The target is a DUF3806 domain-containing protein from Paenibacillus.

Target sequence: MEAYSLHEMVVHHTKLAIQIAETMGHTLDFSSESIHRVEDILDNYANDYTSHDDMIKPLDREVWPIAAIWGTYVGEVMRMELGERCSWEAVEGGYLLDAQGAKANPILKAFKRIVNGPEDNIFSFYDIIGKKMREHLN

Starting antibody Fv, numbered sequentially along each chain: VH: QITLKESGPTLVKPTQTLTLTCTVSGFSLNDYDIHWIRQPPGKALEWLGVIDDDGFTIYNAAFMSRLTITKDNSKNQVVLTMNNMDPVDTATYYCARSGEDGWYFDYWGQGTLVTVSS VL: DIQMTQSPSSLSASVGDRVTITCKASQDIDDELAWYQQKPGKAPKLLIYDASDRYTGVPDRFSGSGYGTDFTFTISSLQPEDIATYFCQQDYTSPLTFGQGTKLEIK

Predicted structure:
């Protein structure tokens, strides 16, 4: 299968995030408040991940597609808030959010939130890194 | 005891790619940001870029087209890659740490002199 | 980019003298300025951060002041071991930028 265009990647994953969140009783409306709902959703995945025996824990390749859904949603909220000088970028092995040389990896952060737990809180990432990217653009 | 140490080649030919590794000890890459800074002989320090605990990077616009900073927390390493080296890139290269709330550098590596010549 | 301009570029003083070095930013940087000491062949050493806060273990003869664009670094009583180059650095915005340095020598 050919790789998605950047636009297709973002639309596909954010649509999945909204649809799956709805089944969980969460509304994702691209607000900053919805990032707290993503944190709650990721906490559920993290609890499921840590509840497995080491022998049957999900492999990294099984976690990355989940991280892509939620990390892309968080990244798109960040992009919308930062404005037109912020865009997605395809790189070797993944996707980054770029604001004129300030580059964030919300997909990696979502992965870390699932496998490492609350110390990799996604709202803290959104808030702190978003501020740093905004300061870089000023 | 907190240490950072730069390692890699000390001589590079023009157009080649420089790869430097910063190996850290005495602290976690999860808690601190790592910066790359260079000092051309007899000149002011130049900030190249930073990587934080989450892989967030900022590059100096003067270098961003040829600069990549990556890290591997399991190896306590941060890697600088700089493409298309030129003799003007001859400098001592440092890695240094900072907190996330203030980008001042309390610990530095010893530095490694990289000479770019044919 | 924010330009950091130091004065003087070099300075010669006697042990016990009060030494003053200035740093001027090309735009307002609040108090987000650090001072470093660098001895020949060595990495820089942090002395002052946030314009006036002394880093842990730094002798109290080193001090800093300023806000906005004009900053001052002072050694109240120069010691023989203070031979070095001193420079400022702003962390208000990226790219982080450094002063060109002031070389301090003992008479």
């Amino acid at each position: 299968m050919e790789a998605y265009s950047l636009h297709e990647m973002v639309v596909h994953h954010t649509k999945l995030a909204i649809q799956i969140a709805e089944t969980m009783g969460h509304t994702l409306d691209f607000s900053s408040e919805s990032i707290h709902r993503v944190e709650d959703i990721l906490d559920n995945y993290a609890n499921d991940y840590t509840s497995h025996d080491d022998m049957i824990k999900p492999l990294d390749r099984e976690v990355w597609p989940i991280a892509a859904i939620w990390g892309t949603y968080v990244g798109e909220v960040m992009r919308m808030e930062l404005g037109e000088r912020c865009s997605w970028e395809a790189v070797e092995g993944g996707y980054l959010l770029d604001a004129q040389g300030a580059k964030a990896n919300p997909i990696l952060k979502a992965f870390k939130r699932i496998v490492n737990g609350p110390e990799d809180n996604i709202f803290s990432f959104y808030d702190i890194i978003g501020k740093k990217m905004r300061e870089h653009l000023n | 005891q907190i240490t950072l140490k730069e390692s890699g080649p000390t001589l590079v030919k023009p157009t080649q790619t420089l790869t430097l590794t910063c190996t850290v000890s005495g602290f976690s890459l999860n808690d601190y940001d790592i910066h790359w800074i260079r000092q051309p002989p007899g000149k002011a320090l130049e900030w190249l870029g930073v990587i934080d605990d989450d892989g967030f990077t900022i590059y100096n616009a003067a270098f961003m087209s040829r600069l990549t900073i990556t890290k591997d927390n399991s190896k306590n390493q941060v890697v600088l890659t700089m493409n298309n080296m030129d003799p003007v890139d001859t400098a001592t290269y440092y890695c240094a740490r900072s907190g996330e709330d203030g980008w001042y550098f309390d610990y530095w590596g010893q530095g490694t002199l990289v000479t770019v010549s044919s | 980019d924010i330009q950091m301009t130091q004065s003087p570029s070099s300075l010669s003083a006697s042990v016990g003298d009060r030494v003053t070095i200035t740093c001027k930013a090309s735009q307002d940087i609040d108090d987000e300025l650090a001072w470093y000491q660098q001895k020949p062949g060595k990495a820089p050493k942090l002395l002052i951060y946030d314009a006036s806060d002394r880093y842990t273990g730094v002798p109290d003869r080193f001090s800093g002041s300023g806000y906005g664009t004009d900053f001052t670094f002072t050694i109240s009583s120069l010691q023989p071991e203070d031979i070095a180059t001193y420079f400022c650095q702003q962390d208000y915005t990226s790219p982080l930028t450094f002063g060109q340095g002031t070389k301090l020598e003992i008479k």

Nothing here is measured experimentally; structures and binding effects alike are computational predictions.

Step 1. The heavy-chain T57->E variant is expected to bind more weakly than the baseline, which for now is the starting design. In CDR-H2, T57 makes a backbone-to-backbone hydrogen bond with target K103, and glutamate keeps it. Heavy-chain framework residue M64 also comes to rest against target Q100. These contacts do not explain the decline, and the mutation is dropped.

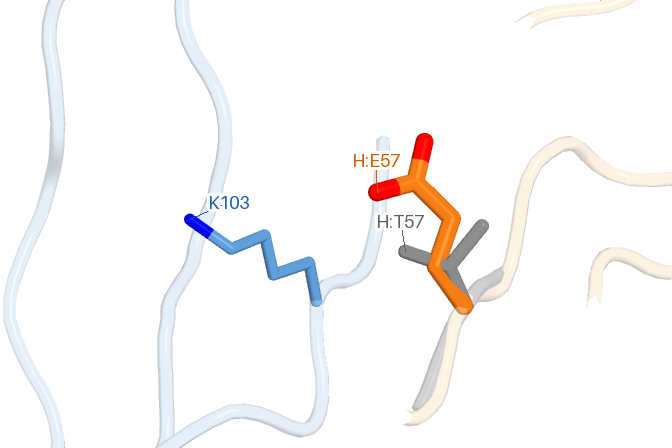
Heavy-chain T57->E beside target K103, with the old side chain gray, the new one orange and target residues blue. In every panel, a dashed line is a polar contact in that particular model; the text follows the consensus of the predictions, so the two can differ.

Step 2. With heavy-chain T57->Q, the design is predicted to rank above the baseline as a binder. Glutamine keeps the backbone hydrogen bond to target K103 and also packs against that residue, which may account for the gain. Elsewhere, heavy-chain Y59 and M64 settle against target G101 and Q100 respectively, while heavy-chain D54 loses touch with target F125. The M64 contact also appears in step 1, so it is unlikely to be enough by itself. Q57 enters the baseline.

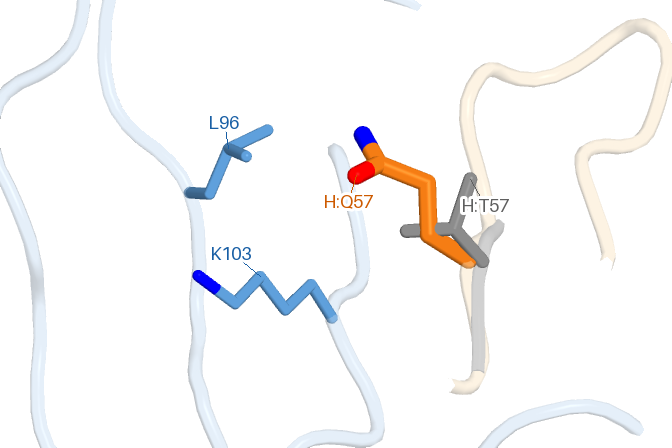
Heavy-chain T57->Q with target L96 and K103.

Step 3. Consider heavy-chain D54->R together with light-chain T93->V. The pair is predicted to hurt binding badly. D54, in CDR-H2, forms salt bridges with target K109 and K112, while T93, in CDR-L3, has no consistent partner on the target. The variant cannot be placed reliably, so its contacts are unknown. Arginine would bring positive charge toward those lysines, a plausible cause, though neither mutation is tested alone. Both are discarded.

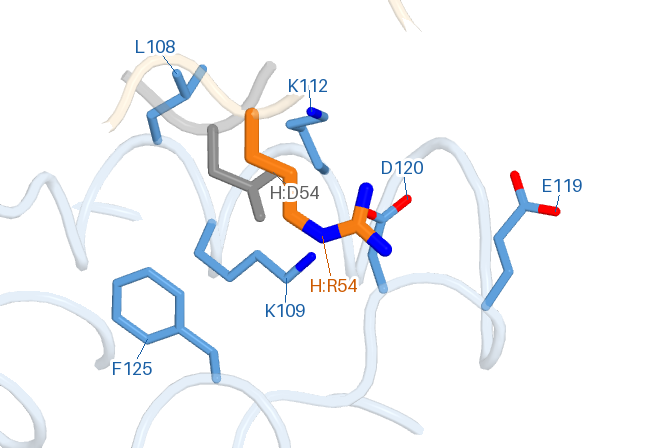
Heavy-chain D54->R, laid onto the earlier design's pose, with target L108, K109, K112, E119, D120 and F125.

Step 4. Judged against the baseline, heavy-chain G55->Y with light-chain S94->T confers greatly improved predicted binding. G55, in CDR-H2, only grazes target K103 and L108, whereas tyrosine lies against L108. In CDR-L3, threonine retains a hydroxyl and the hydrogen bond that serine makes to target H136. Heavy-chain Y59 gives up its packing against target G101. Covering a leucine with an aromatic ring is a reasonable source of the gain, but the threonine may contribute too. Both mutations are carried forward.

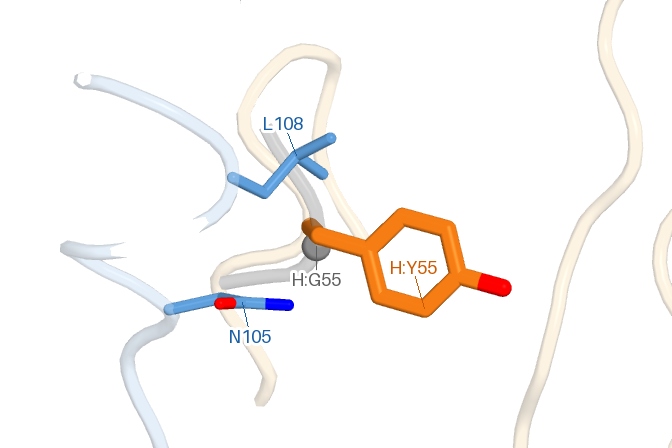
Heavy-chain G55->Y with target N105 and L108.

Step 5. The computed outcome of heavy-chain F56->I with I58->Q is a strongly destabilized complex. In the baseline, F56 sits among target A102, K103, A104, I129, K132 and M133, a patch of nonpolar side chains and lysines with long hydrocarbon stems. Its CDR-H2 neighbour I58 rests on target A102 and H136. No dependable arrangement emerges for the variant. A smaller side chain at 56 and a polar one at 58 could each spoil this packing. The baseline stands.

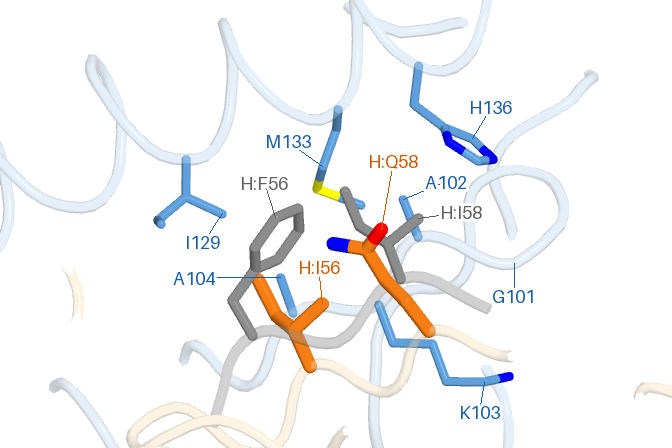
Heavy-chain F56->I and I58->Q with target G101, A102, K103, A104, I129, M133 and H136.

Step 6. After heavy-chain D54->E, the complex is expected to stay about as stable as before. Aspartate bridges to target K109 and K112 and packs against K109 and F125, but lies near the like charge of target D120. The longer glutamate keeps only the K112 salt bridge, packs against target L108 instead and is clear of D120. The lost attraction and relieved repulsion may roughly cancel. D54 stays in the baseline.

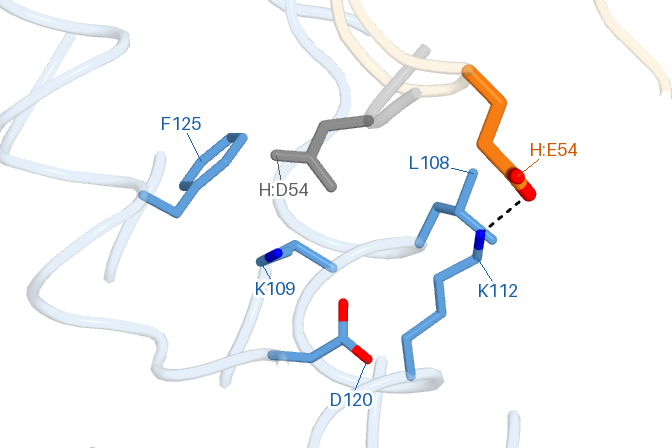
Heavy-chain D54->E with target L108, K109, K112, D120 and F125.

Step 7. The variant carrying heavy-chain D54->E and F56->S is expected to bind far more weakly than the baseline. Its position on the target is uncertain, leaving no new contacts to read. Since D54->E alone is about neutral, suspicion falls on F56->S: a small polar serine probably cannot cover the surface around target I129 and M133 as the ring does. Neither mutation is kept.

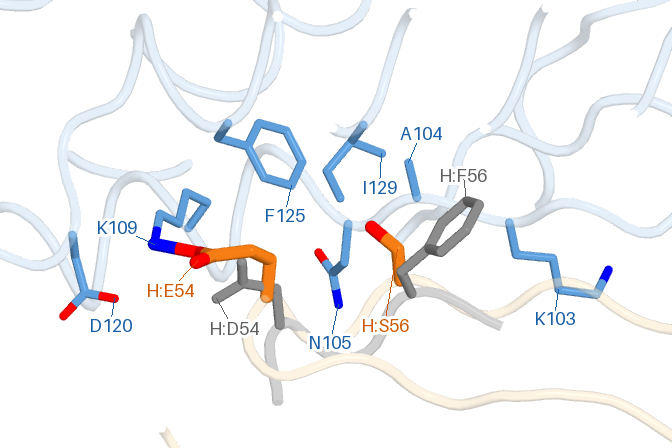
Heavy-chain F56->S and D54->E with target K103, A104, N105, K109, D120, F125 and I129.

Step 8. With heavy-chain F56->V, the design is predicted to rank far below the baseline as a binder. Valine still touches target A104 and I129 but no longer reaches A102, K103, K132 or M133. This single mutation suggests that being hydrophobic is not enough at 56, and that the side chain also needs the reach to span the patch. F56 is retained.

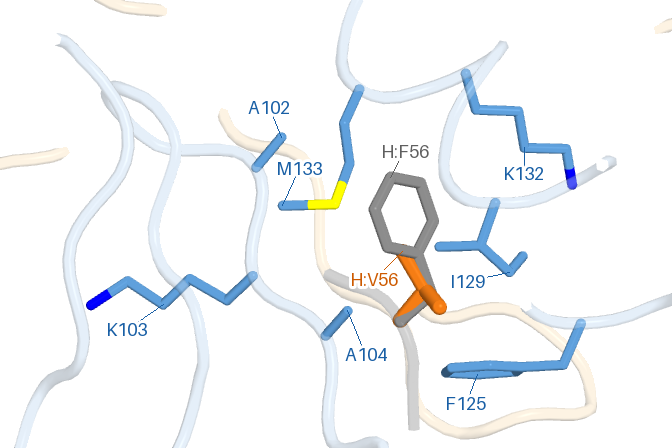
Heavy-chain F56->V with target A102, K103, A104, F125, I129, K132 and M133.

Step 9. Consider heavy-chain F56->L together with Q57->E. The pair is predicted to help binding. Leucine keeps all of the phenylalanine's target partners except A102, and glutamate preserves the backbone hydrogen bond with target K103. Leucine branches farther from the backbone than valine or isoleucine, which may let it fit the patch more as the ring does. Glutamate could suit the nearby lysine, but no salt bridge appears, and the same residue fares worse than threonine in step 1. The credit cannot be divided, and both mutations join the baseline.

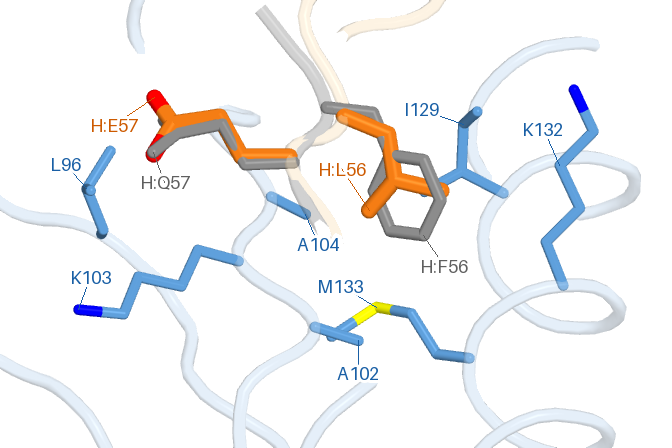
Heavy-chain F56->L and Q57->E with target L96, A102, K103, A104, I129, K132 and M133.

Step 10. Judged against the baseline, heavy-chain I58->S with Y59->T confers sharply diminished predicted binding. I58 covers target A102 and H136, while Y59, also in CDR-H2, lies along target K103 and makes a backbone-to-backbone hydrogen bond with target G101. The variant yields no trustworthy model of the complex. Small polar side chains probably strip away the packing that supports this stretch of backbone pairing. Both mutations are dropped.

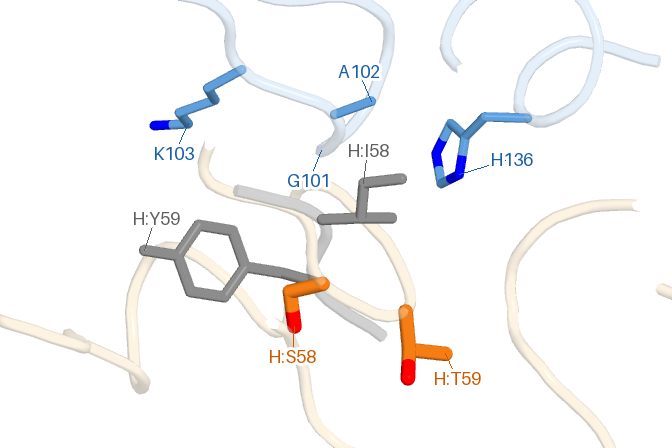
Heavy-chain I58->S and Y59->T with target G101, A102, K103 and H136.

Step 11. The modelled outcome of heavy-chain D53->G with E57->D is a much less stable complex. D53, in CDR-H2, only brushes target K112, and glycine makes no lasting contact. Aspartate at 57 keeps the backbone bond to target K103. The larger changes lie elsewhere: heavy-chain Y59 loses its hold on target G101 and K103, and heavy-chain M64 leaves target Q100.

New contacts fail to compensate, namely a salt bridge from heavy-chain D33 to target K132 and packing of heavy-chain Y55 and L56 against target K112 and A102 respectively. A flexible glycine or a shorter side chain at 57 may shift the loop. The baseline is unchanged.

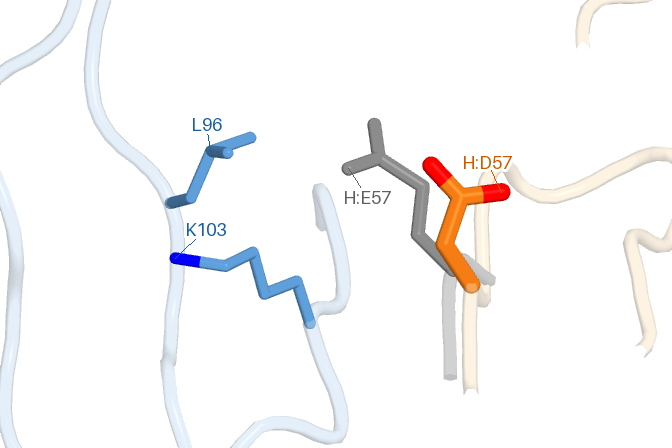
Heavy-chain E57->D with target L96 and K103.

Step 12. Owing to heavy-chain Y59->Q, the complex is expected to weaken greatly. Glutamine preserves the backbone hydrogen bond with target G101 but loses the tyrosine's packing against target K103. The ring itself therefore seems to matter, probably because it offers a broad face to the hydrocarbon part of the lysine. Y59 stays.

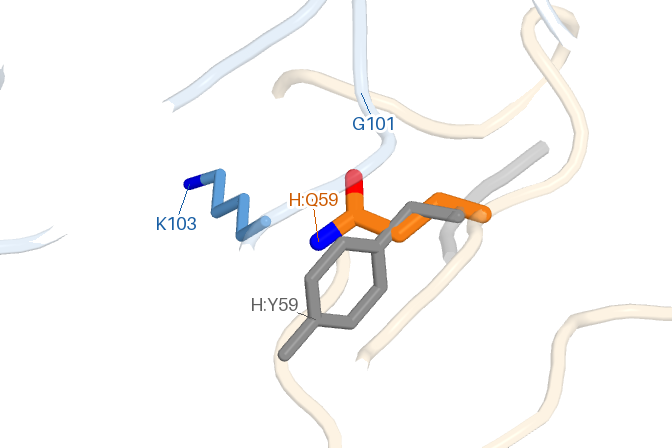
Heavy-chain Y59->Q with target G101 and K103.

Step 13. The variant carrying heavy-chain D52->S and Y59->L is predicted to show much weaker binding than the baseline. At 52, in CDR-H2, a salt bridge with target K132 becomes a hydrogen bond. Leucine at 59 holds neither target G101 nor K103, and heavy-chain M64 parts from target Q100. Heavy-chain D33 gains a salt bridge to target K132, and heavy-chain L56 and E100 pick up target A102 and I128 respectively, evidently without making up the difference. Either mutation could be responsible, and neither is kept.

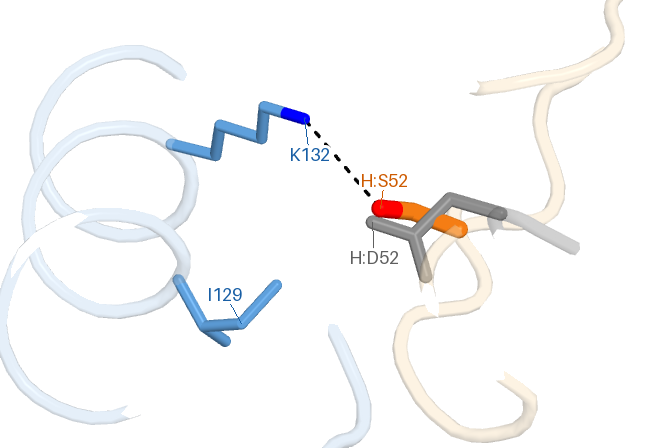
Heavy-chain D52->S with target I129 and K132.

Step 14. With heavy-chain Y55->A and light-chain T94->V, the design is expected to fall far below the baseline as a binder. Alanine removes the ring that covers target L108, and valine, though shaped like threonine, has no hydroxyl to offer target H136. How the variant sits is unresolved, so these losses are inferred from the baseline's contacts and cannot be weighed separately. Y55 and T94 remain.

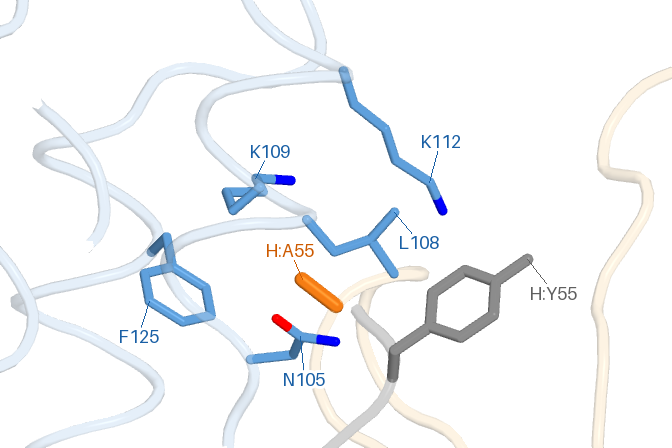
Heavy-chain Y55->A with target N105, L108, K109, K112 and F125.

Step 15. Consider heavy-chain D52->E. It is predicted to hurt binding severely. Glutamate keeps the salt bridge with target K132 and adds packing against it. Heavy-chain Y55 also gains a backbone hydrogen bond with target N105 and contact with K109 and F125. Heavy-chain D54, however, loses its salt bridge and packing with target K109, along with its closeness to D120. The extra methylene may displace the loop, but losing K109 is tolerated in step 6, so the contacts do not fully explain so large a drop. D52 is kept.

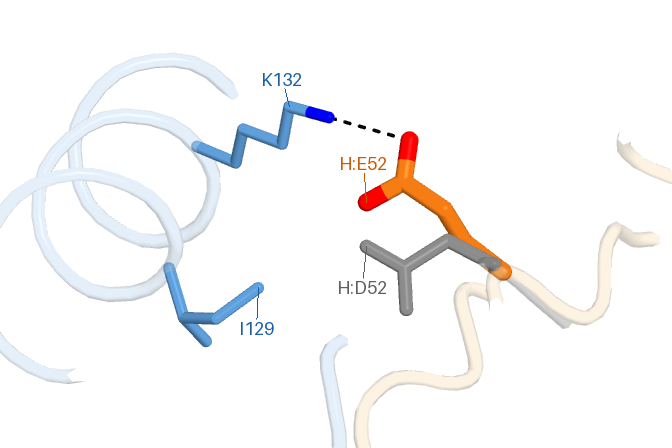
Heavy-chain D52->E with target I129 and K132.

Step 16. Judged against the baseline, heavy-chain Y55->R confers greatly diminished computed binding. Arginine still lies against target L108, but heavy-chain D54 loses its salt bridge with target K112, and heavy-chain M64 leaves target Q100. A new salt bridge from heavy-chain D33 to target K132 does not rescue the variant. Positive charge near target K109 and K112 probably disturbs the pairing that D54 provides. The mutation is discarded.

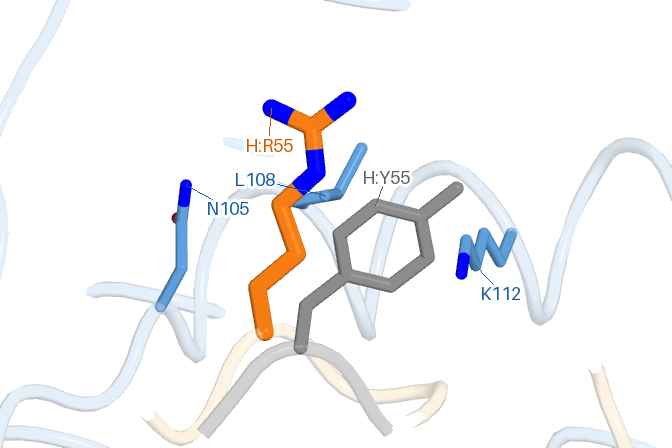
Heavy-chain Y55->R with target N105, L108 and K112.

The best design overall is the baseline set in step 9, carrying heavy-chain G55->Y, F56->L and T57->E and light-chain S94->T. It is predicted to bind far better than the start. Its confidently modelled interface also shows heavy-chain M64 against target Q100 and G101, and light-chain T93 hydrogen-bonded to the backbone of target E135.

Final sequence: VH: QITLKESGPTLVKPTQTLTLTCTVSGFSLNDYDIHWIRQPPGKALEWLGVIDDDYLEIYNAAFMSRLTITKDNSKNQVVLTMNNMDPVDTATYYCARSGEDGWYFDYWGQGTLVTVSS VL: DIQMTQSPSSLSASVGDRVTITCKASQDIDDELAWYQQKPGKAPKLLIYDASDRYTGVPDRFSGSGYGTDFTFTISSLQPEDIATYFCQQDYTTPLTFGQGTKLEIK

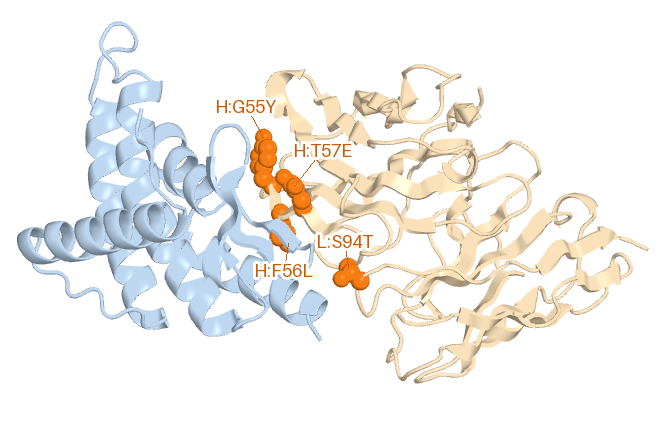
The whole final complex, with the target pale blue, the binder pale orange and side chains that differ from the start as orange spheres.

Against this target, the predictions favor an interface carried by CDR-H2, whose backbone at heavy-chain 57 and 59 pairs with target K103 and G101. Around that pairing they favor substantial packing from the heavy chain: tyrosine at 55 over target L108, leucine or phenylalanine at 56 against target A104, I129 and M133, isoleucine at 58 against target A102 and H136, and tyrosine at 59 along target K103. Heavy-chain 57 depends on context, doing well as glutamine or as glutamate alongside L56.

They also favor acids facing the target's lysines, with aspartate specifically at heavy-chain 52 for K132 and either acid at heavy-chain 54 for K112. A hydroxyl at light-chain 94 suits target H136, though this preference, like that at heavy-chain 58, rests on paired mutations. The heavy-chain changes they disfavor are positive charge at 54 or 55, a longer acid at 52, small or beta-branched residues at 56, loss of the ring at 59, and glycine at 53 combined with aspartate at 57.